# Fitting an antibody to a charged surface on Shewanella arsenate reductase

This site on a Shewanella protein of the arsenate reductase family mixes acidic, basic and nonpolar side chains. Burying a charge strips away its water, so an antibody Fv must supply polar partners while still fitting the nonpolar patches. No binder here has been made or assayed; all structures and binding effects are predictions.

Target: MPQCEQNQCVPTAPRDRSIILTLFGIKNCDTVRKARKWIETHQLSVNFHDFREDGLAEKDLQHWCQIAGWETVFNKRSTSFRALSDADKANIDQAKAIQLMLTHPTLIKRPVLVVGEQVLVGFNEAEYKKAFSL

Starting Fv: VH: QVQLVQSGAEVKKPGASVKVSCKASGYTFTGSVYHWVRQAPGQGLEWMGRINPLFNVIKYAPRLQDRVTMTRDTSTSTVYMELSSLRSEDTAVYYCASINRYSAYWGQGTTVTVSS VL: DVVMTQSPLSLPVTLGQPASISCKSSQSLLKNDGLKGLNWFQQRPGQSPRRLIYQVSVRDPGVPDRFSGSGSGTDFTLKISRVEAEDVGVYYCLQILPNLSLFGQGTRLEIK

The predicted pose of the binder on its target:
């Protein structure tokens, strides 16, 4: 079926998940604000997903952990981690980390940027420049 | 299988309150945002508010904010909507909906009839 | 206040022909992440609503590819490339904003 222009058809983006650019986080987080400002300054089109407003899907966590590794995504240095029980802190693997992050999203290092098949965790300007070919 | 099961139909008198429940199963309850939406007979959908049960972040439609209260119980995977000071205009089917970036699920609806 | 206006309100269509439904916002949605919150729902007779499209143009799982969404700024469109009998119902756009959400009035699709 032809992809129509302008008045009758979906833009080509619906078939190609590598074009869907999403920044995940909590809107009021300082590192998230920095990343959003950097994206805006460079006039990039990136969807923002706010955990507080938009929820948190297990499929997203599974994807980030599969690509970036759960230890990269999981924030053991957070106050949320320190507040966990000793039982929760013990013997963390990927499955347990995902369940902890689902119930305590502040355990997720923020922001998470999904650009094509890449997953960038935390804001790093040099890494963002590379991901956007700047 | 994801399901949202709502409490049964209610008949109320003007001035009373109604509390509708919506129990989620088949996915992580705290991973979604739950919307309450009503539909008066023969009318369109009217958004009432939403709750993120994980953060307990709640937004109400401005027109209803003085009469609506949304709560949740994470131990039973249930969200609630309570509408007070009922009027005949509140007669509607009340829906809960779990909406996220991968899917949107709707409960079966709860008919609330307000009549004297 | 932002208002979502749908047109047409009633849309009779011949089976197998295309259909197009418009949803217009009273203010541009590009600036405030509004595109992430623009959804399309279908409500078949006697049923709860079902989402077809989110983020303006992304189909929900299991939604046939004859449904497509497009648009930007204030103007959004849902298209059905070939209407089937099962498509009868009322279609709603929904804009999810940071502090509220807004439905359009609905478009009743009928087979002539």
């Amino acid at each position: 079926m032809p992809q129509c222009e302008q008045n009758q058809c979906v833009p080509t983006a619906p078939r190609d998940r590598s074009i869907i650019l999403t920044l995940f986080g909590i809107k009021n987080c300082d590192t998230v604000r920095k990343a959003r400002k950097w994206i805006e300054t460079h006039q990039l089109s990136v969807n923002f997903h706010d955990f507080r407003e938009d929820g948190l899907a297990e499929k997203d966590l599974q994807h980030w952990c599969q690509i970036a590794g759960w230890e990269t995504v999981f924030n053991k240095r957070s106050t949320s981690f320190r507040a966990l029980s000793d039982a929760d802190k013990a013997n963390i693997d990927q499955a347990k980390a995902i369940q902890l992050m689902l119930t305590h999203p502040t355990l997720i290092k923020r922001p998470v940027l999904v650009v094509g098949e890449q997953v960038l965790v935390g804001f790093n300007e040099a890494e963002y420049k590379k991901a956007f070919s700047l | 299988q994801v399901q949202l099961v709502q409490s049964g139909a209610e008949v109320k008198k003007p001035g009373a309150s109604v509390k509708v429940s919506c129990k989620a199963s088949g996915y992580t309850f705290t991973g979604s945002v739950y919307h309450w939406v009503r539909q008066a007979p023969g009318q369109g959908l009217e958004w009432m508010g939403r709750i993120n049960p994980l953060f307990n972040v709640i937004k109400y439609a401005p027109r209803l904010q003085d009469r609506v209260t949304m709560t949740r119980d994470t131990s039973t995977s249930t969200v609630y909507m309570e509408l007070s000071s009922l009027r005949s205009e509140d007669t509607a089917v009340y829906y809960c909906a779990s909406i996220n970036r991968y899917s949107a699920y709707w409960g079966q609806g709860t008919t609330v009839t307000v009549s004297s | 206040d932002v208002v979502m206006t749908q047109s047409p309100l009633s849309l009779p269509v011949t089976l197998g022909q295309p259909a197009s439904i418009s949803c217009k916002s009273s203010q541009s949605l590009l600036k405030n992440d509004g595109l992430k919150g623009l959804n399309w729902f279908q409500q078949r007779p006697g049923q709860s609503p079902r989402r077809l499209i989110y983020q303006v143009s992304v189909r929900d799982p299991g939604v046939p590819d004859r449904f497509s969404g497009s648009g930007s700024g204030t103007d959004f469109t849902l298209k059905i490339s070939r209407v089937e009998a099962e498509d009868v119902g009322v279609y709603y756009c929904l804009q999810i904003l940071p502090n509220l959400s807004l439905f359009g009035q609905g478009t009743r699709l009928e087979i002539k």

Numbering is sequential along each chain. Antibody residues are marked HC (heavy chain) or LC (light chain), and unmarked residues are the target's. Each step is compared with the working design, the best so far.

## Step 1: HC phenylalanine 55 to tyrosine, HC tyrosine 102 to threonine, LC lysine 36 to arginine

The combination is computed to be unfavorable. In CDR-H2, HC Tyr55 keeps Phe51 and Arg52 but loses Ile26 and Pro105. In CDR-H3, small HC Thr102 only grazes Ala57, Lys59 and Asp60, giving up a hydrogen bond to Asp60. In CDR-L1, LC Arg36 still pairs with Asp54 but releases the Phe48 backbone. The pose moves, and no single mutation can be blamed.

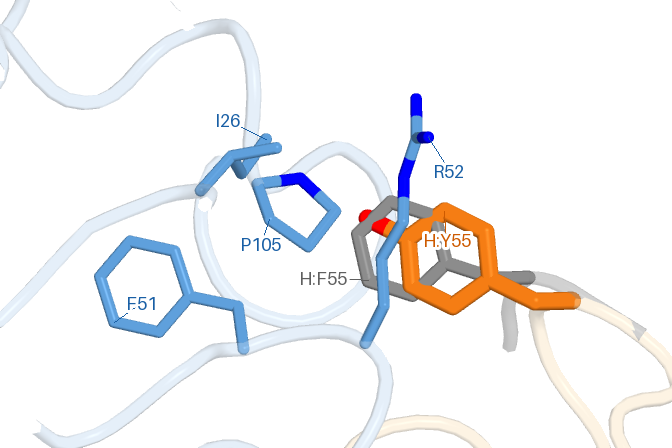
HC phenylalanine 55 to tyrosine near Phe51, Arg52 and Pro105, with the old side chain gray, the new orange and target residues blue. Here and below, any dashes link polar atoms that lie close in one sampled model; a bond that most other predictions lack is treated as absent in the text.

## Step 2: LC serine 57 to tyrosine

This mutation is computed to be neutral and is not kept. Neither side chain at this CDR-L2 position makes steady contact with the target.

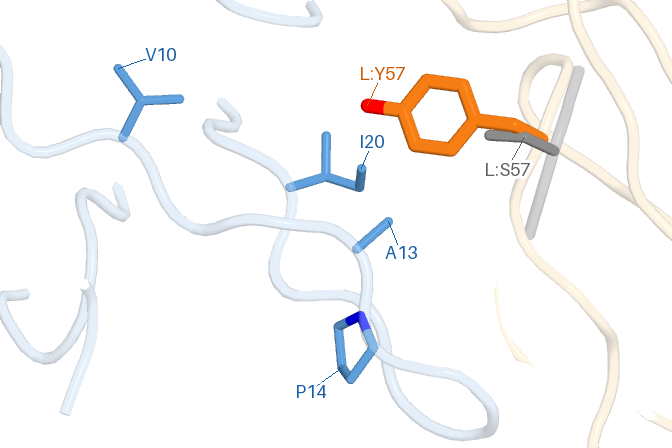
LC serine 57 to tyrosine, with Ala13, Pro14 and Ile20.

## Step 3: HC asparagine 52 to aspartate, HC phenylalanine 55 to valine, LC aspartate 33 to glutamine

These are computed to be strongly unfavorable, leaving no reliable pose. HC Asn52 donates hydrogen bonds to the Phe51 and Arg52 backbone, which aspartate's carboxylate cannot do. Losing the HC Phe55 ring and the salt bridge from LC Asp33 to Arg36 may add to the cost.

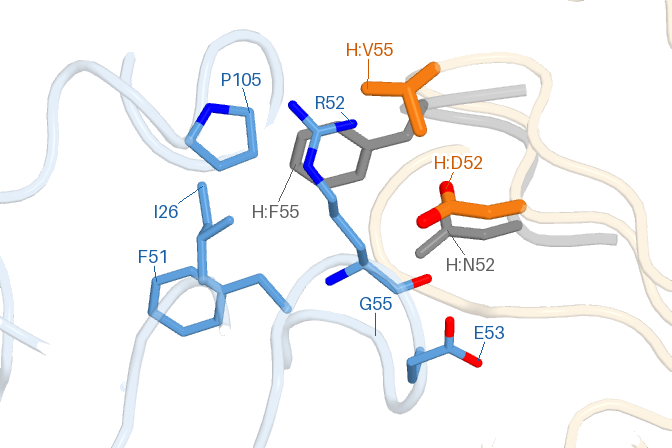
HC asparagine 52 to aspartate and HC phenylalanine 55 to valine, overlaid on the earlier pose near Phe51 and Arg52.

## Step 4: HC valine 33 to aspartate, HC tyrosine 102 to valine, LC aspartate 33 to isoleucine

This set is computed to be very unfavorable, and its pose is uncertain. HC Val33 in CDR-H1 rests against Asp54, so an aspartate there may be repelled. The other mutations remove the groups that bond to Asp60 and Arg36.

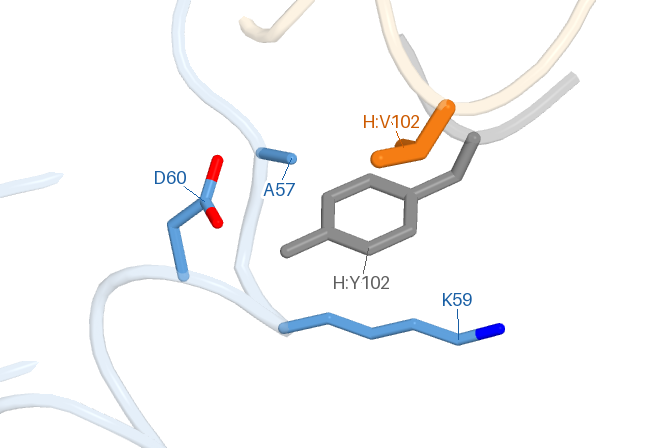
HC tyrosine 102 to valine, overlaid on the earlier pose near Ala57, Lys59 and Asp60.

## Step 5: HC valine 57 to histidine

Histidine is computed to be favorable and enters the working design. Valine only packs against Arg52. In a shifted pose, the imidazole keeps that contact and also touches and hydrogen-bonds to Glu53, plausibly giving the acid a useful partner.

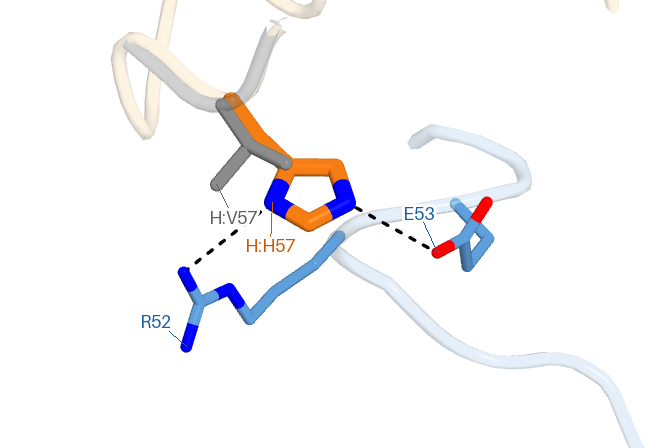
HC valine 57 to histidine beside Arg52 and Glu53.

## Step 6: LC aspartate 33 to isoleucine, LC lysine 36 to tyrosine, LC glutamine 55 to isoleucine

Together these are computed to be unfavorable. Salt bridges from LC Asp33 to Arg36 and from LC Lys36 to Asp54 disappear. LC Tyr36 bonds to the Asp54 backbone and LC Ile55 reaches Ile19, apparently without compensating.

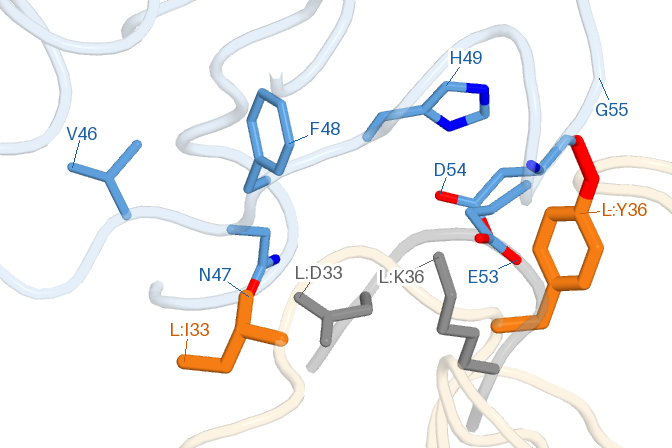
LC lysine 36 to tyrosine and LC aspartate 33 to isoleucine, near Asn47, Phe48 and Asp54.

## Step 7: LC glycine 34 to phenylalanine

The effect is computed to be about neutral, so glycine stays. The pose shifts, a backbone hydrogen bond to Phe48 is lost, and the ring finds no partner. The contacts do not explain why this costs so little.

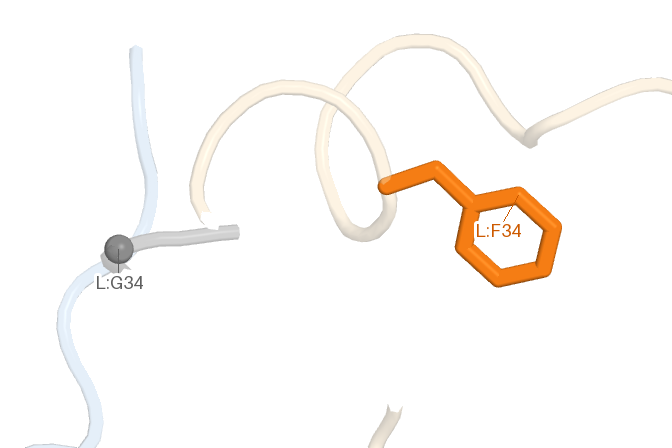
LC glycine 34 to phenylalanine, with the old binder overlaid on the new pose and no target residue close enough to draw.

## Step 8: HC asparagine 52 to glutamine, LC serine 57 to leucine, LC arginine 59 to aspartate

The trio is computed to be favorable and is carried forward. Two idle CDR-L2 positions engage: LC Leu57 packs against Pro11 and Ile19, while LC Asp59 makes a salt bridge and a backbone hydrogen bond with Arg15. HC Gln52 trades its predecessor's backbone bonds for contact with Gly55.

As the pose shifts, HC Arg101 bonds to the Arg17 backbone and HC Arg50 loses its salt bridge to Glu53. The broader CDR-L2 contact may explain the gain, but no mutation is isolated.

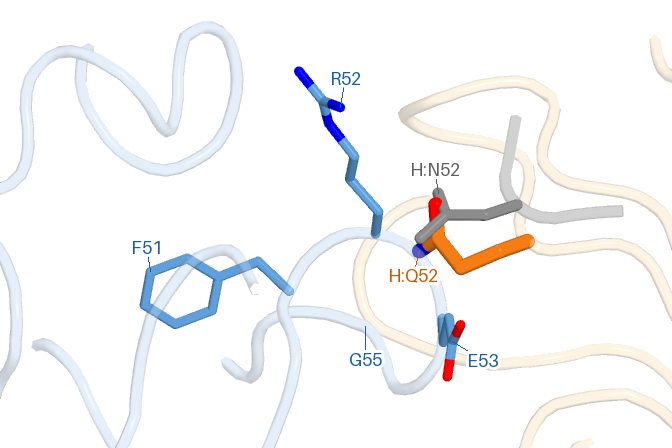
HC asparagine 52 to glutamine near Phe51, Arg52 and Gly55.

## Step 9: HC valine 33 to glycine, HC phenylalanine 55 to valine, HC tyrosine 102 to phenylalanine

This variant is computed to be strongly unfavorable. HC Gly33 loses Asp54, HC Val55 loses Phe51 and Pro105, and HC Phe102 loses Arg17 and the Asp60 hydrogen bond. The pose moves, perhaps because several side chains shrink at once.

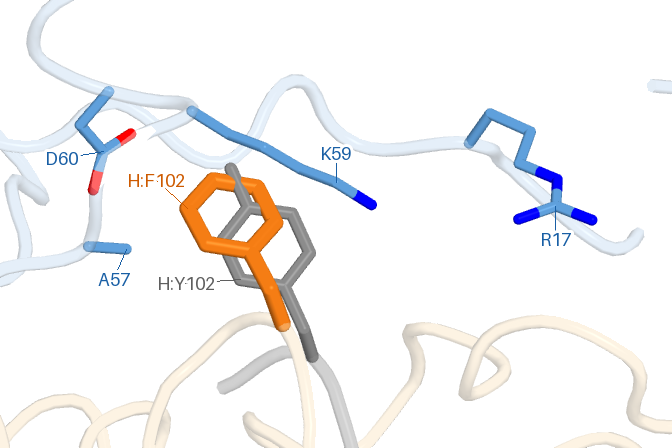
HC tyrosine 102 to phenylalanine beside Arg17, Lys59 and Asp60.

## Step 10: LC lysine 31 to histidine, LC asparagine 32 to lysine, LC lysine 36 to valine

Changing CDR-L1 this way is computed to be highly unfavorable. LC position 31 makes no steady contact either way, but LC Lys32 loses asparagine's hold on Val46, and LC Val36 loses both Asn47 and the Asp54 salt bridge. The pose shifts and CDR-H3 sheds contacts too, suggesting that CDR-L1 helps position the whole Fv.

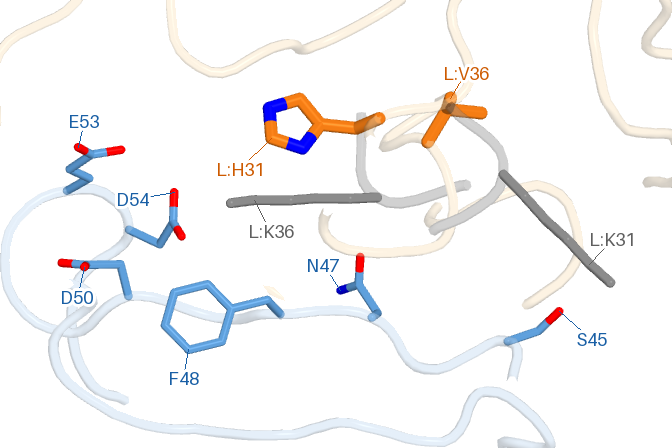
LC lysine 36 to valine and LC lysine 31 to histidine, near Asn47, Phe48 and Asp54.

## Step 11: HC phenylalanine 55 to tyrosine, HC tyrosine 102 to serine, LC leucine 57 to serine

The result is computed to be strongly unfavorable. HC Tyr55 keeps Arg52 and Pro105 but loses Phe51. Neither serine holds the target, probably being too short, so packing around Asp60 and Ile19 is lost and the pose moves.

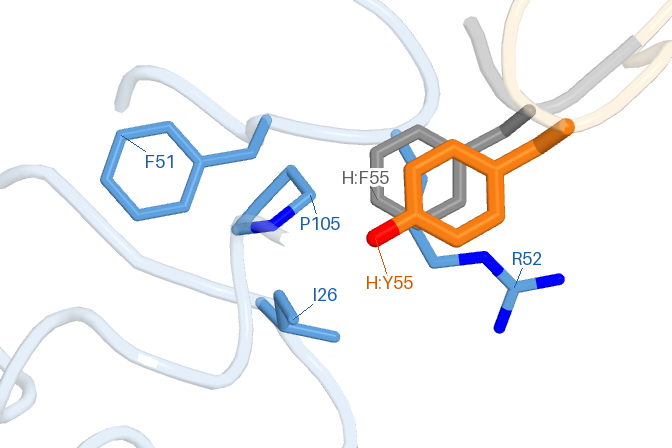
HC phenylalanine 55 to tyrosine near Phe51, Arg52 and Pro105.

## Step 12: HC phenylalanine 55 to tyrosine, HC isoleucine 99 to glutamate, LC aspartate 33 to glutamine

These mutations are computed to be favorable and join the working design. They add little directly: HC Tyr55 again loses Phe51, HC Glu99 in CDR-H3 has no steady contact, and LC Gln33 brushes Asn47, replacing an aspartate that has already lost its partner.

The gain may be indirect, because Glu53 now meets HC Lys59 in a salt bridge, HC Arg50 through its backbone, and HC Gln52 by packing. HC Tyr55 is evidently tolerated, which casts suspicion on its companions in steps 1 and 11.

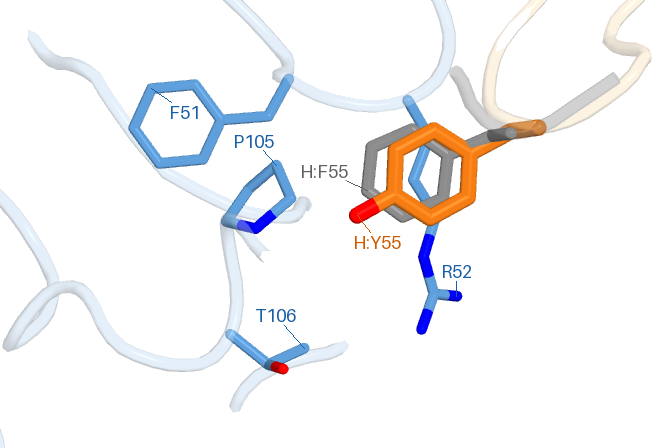
HC phenylalanine 55 to tyrosine beside Arg52, Pro105 and Thr106.

## Step 13: HC tyrosine 102 to aspartate

Aspartate is computed to be unfavorable. It gains a salt bridge to Arg17 and a bond to the Lys59 backbone, but loses Ala57 and Asp60. An ion pair seems a poor substitute for the ring's broad packing.

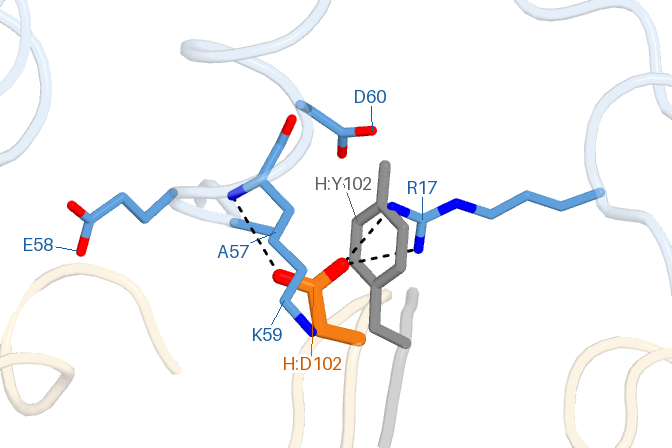
HC tyrosine 102 to aspartate near Arg17, Lys59 and Asp60.

## Step 14: HC tyrosine 102 to phenylalanine

Removing the hydroxyl is computed to be neutral, and tyrosine is retained. Phenylalanine still packs against Arg17, Ala57, Lys59 and Asp60, so the Asp60 hydrogen bond appears dispensable. This also points to the other mutations as the likelier trouble in step 9.

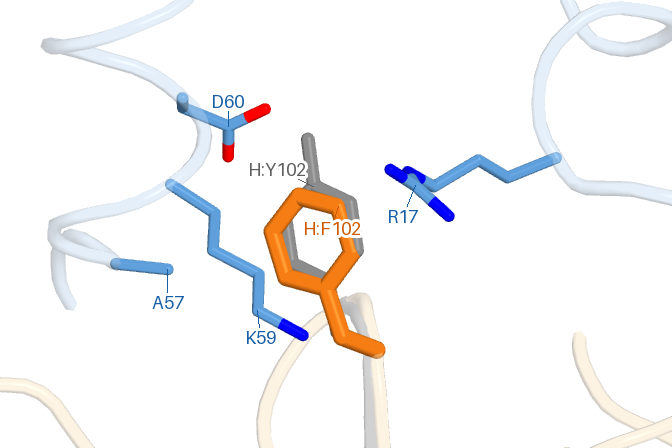
HC tyrosine 102 to phenylalanine among Arg17, Ala57, Lys59 and Asp60.

## Step 15: HC tyrosine 102 to leucine

This substitution is computed to be unfavorable. Leucine keeps Ala57 and Lys59 but misses Arg17 and Asp60. Nonpolar character alone seems insufficient without a flat ring's reach.

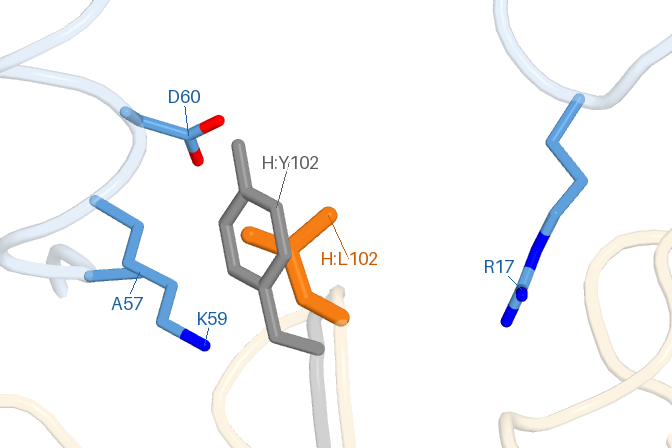
HC tyrosine 102 to leucine near Arg17, Ala57, Lys59 and Asp60.

## Step 16: HC arginine 101 to tyrosine, HC tyrosine 102 to tryptophan, LC leucine 35 to asparagine

The three are computed to be strongly unfavorable. HC Tyr101 removes a like-charge approach to Arg17 but forfeits the Asp60 salt bridge and packing on Phe24 and His49. LC Asn35 loses Ile20 and Asn47. HC Trp102 keeps most of tyrosine's contacts, making it the least obvious culprit.

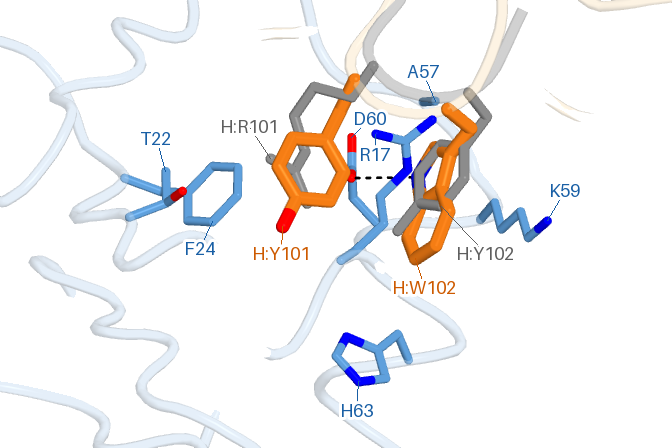
HC arginine 101 to tyrosine and HC tyrosine 102 to tryptophan, near Arg17, Phe24 and Asp60.

## What this target asks of a binder

The best design combines steps 5, 8 and 12. It is computed to be far more favorable than the start, with a confidently modelled interface.

Final Fv: VH: QVQLVQSGAEVKKPGASVKVSCKASGYTFTGSVYHWVRQAPGQGLEWMGRIQPLYNHIKYAPRLQDRVTMTRDTSTSTVYMELSSLRSEDTAVYYCASENRYSAYWGQGTTVTVSS VL: DVVMTQSPLSLPVTLGQPASISCKSSQSLLKNQGLKGLNWFQQRPGQSPRRLIYQVLVDDPGVPDRFSGSGSGTDFTLKISRVEAEDVGVYYCLQILPNLSLFGQGTRLEIK

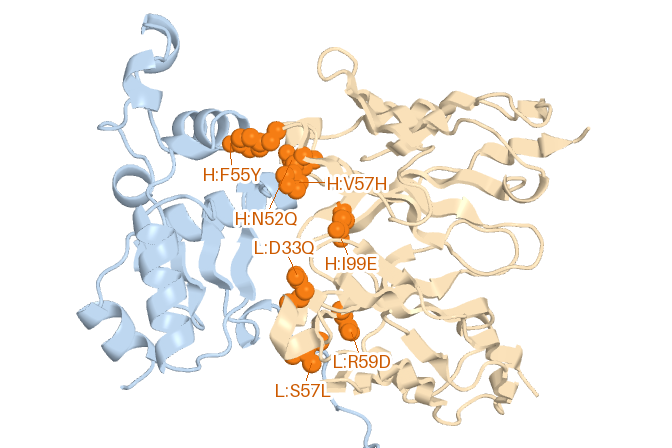
The final complex, with the target pale blue, the binder pale orange and mutated side chains as orange spheres.

The predictions favor cationic partners for the target's acids: HC Arg101 for Asp60, LC Lys36 for Asp54 and HC Lys59 for Glu53, with HC His57 alongside. They favor tyrosine or phenylalanine at HC position 102, the best-isolated preference, and an aromatic ring at HC position 55 against Arg52 and Pro105.

Nonpolar support comes from HC Val33 on Asp54 and from LC Leu35 and LC Val58 on Ile20. The contacts that LC Leu57 and LC Asp59 make in step 8 are not evident in the final model, so their role is less certain.

The predictions argue against small, aliphatic or acidic residues at HC position 102. On evidence from combined mutations only, they also discourage shrinking HC position 55, placing an acid against Asp54, and removing the charge of HC Arg101 or LC Lys36.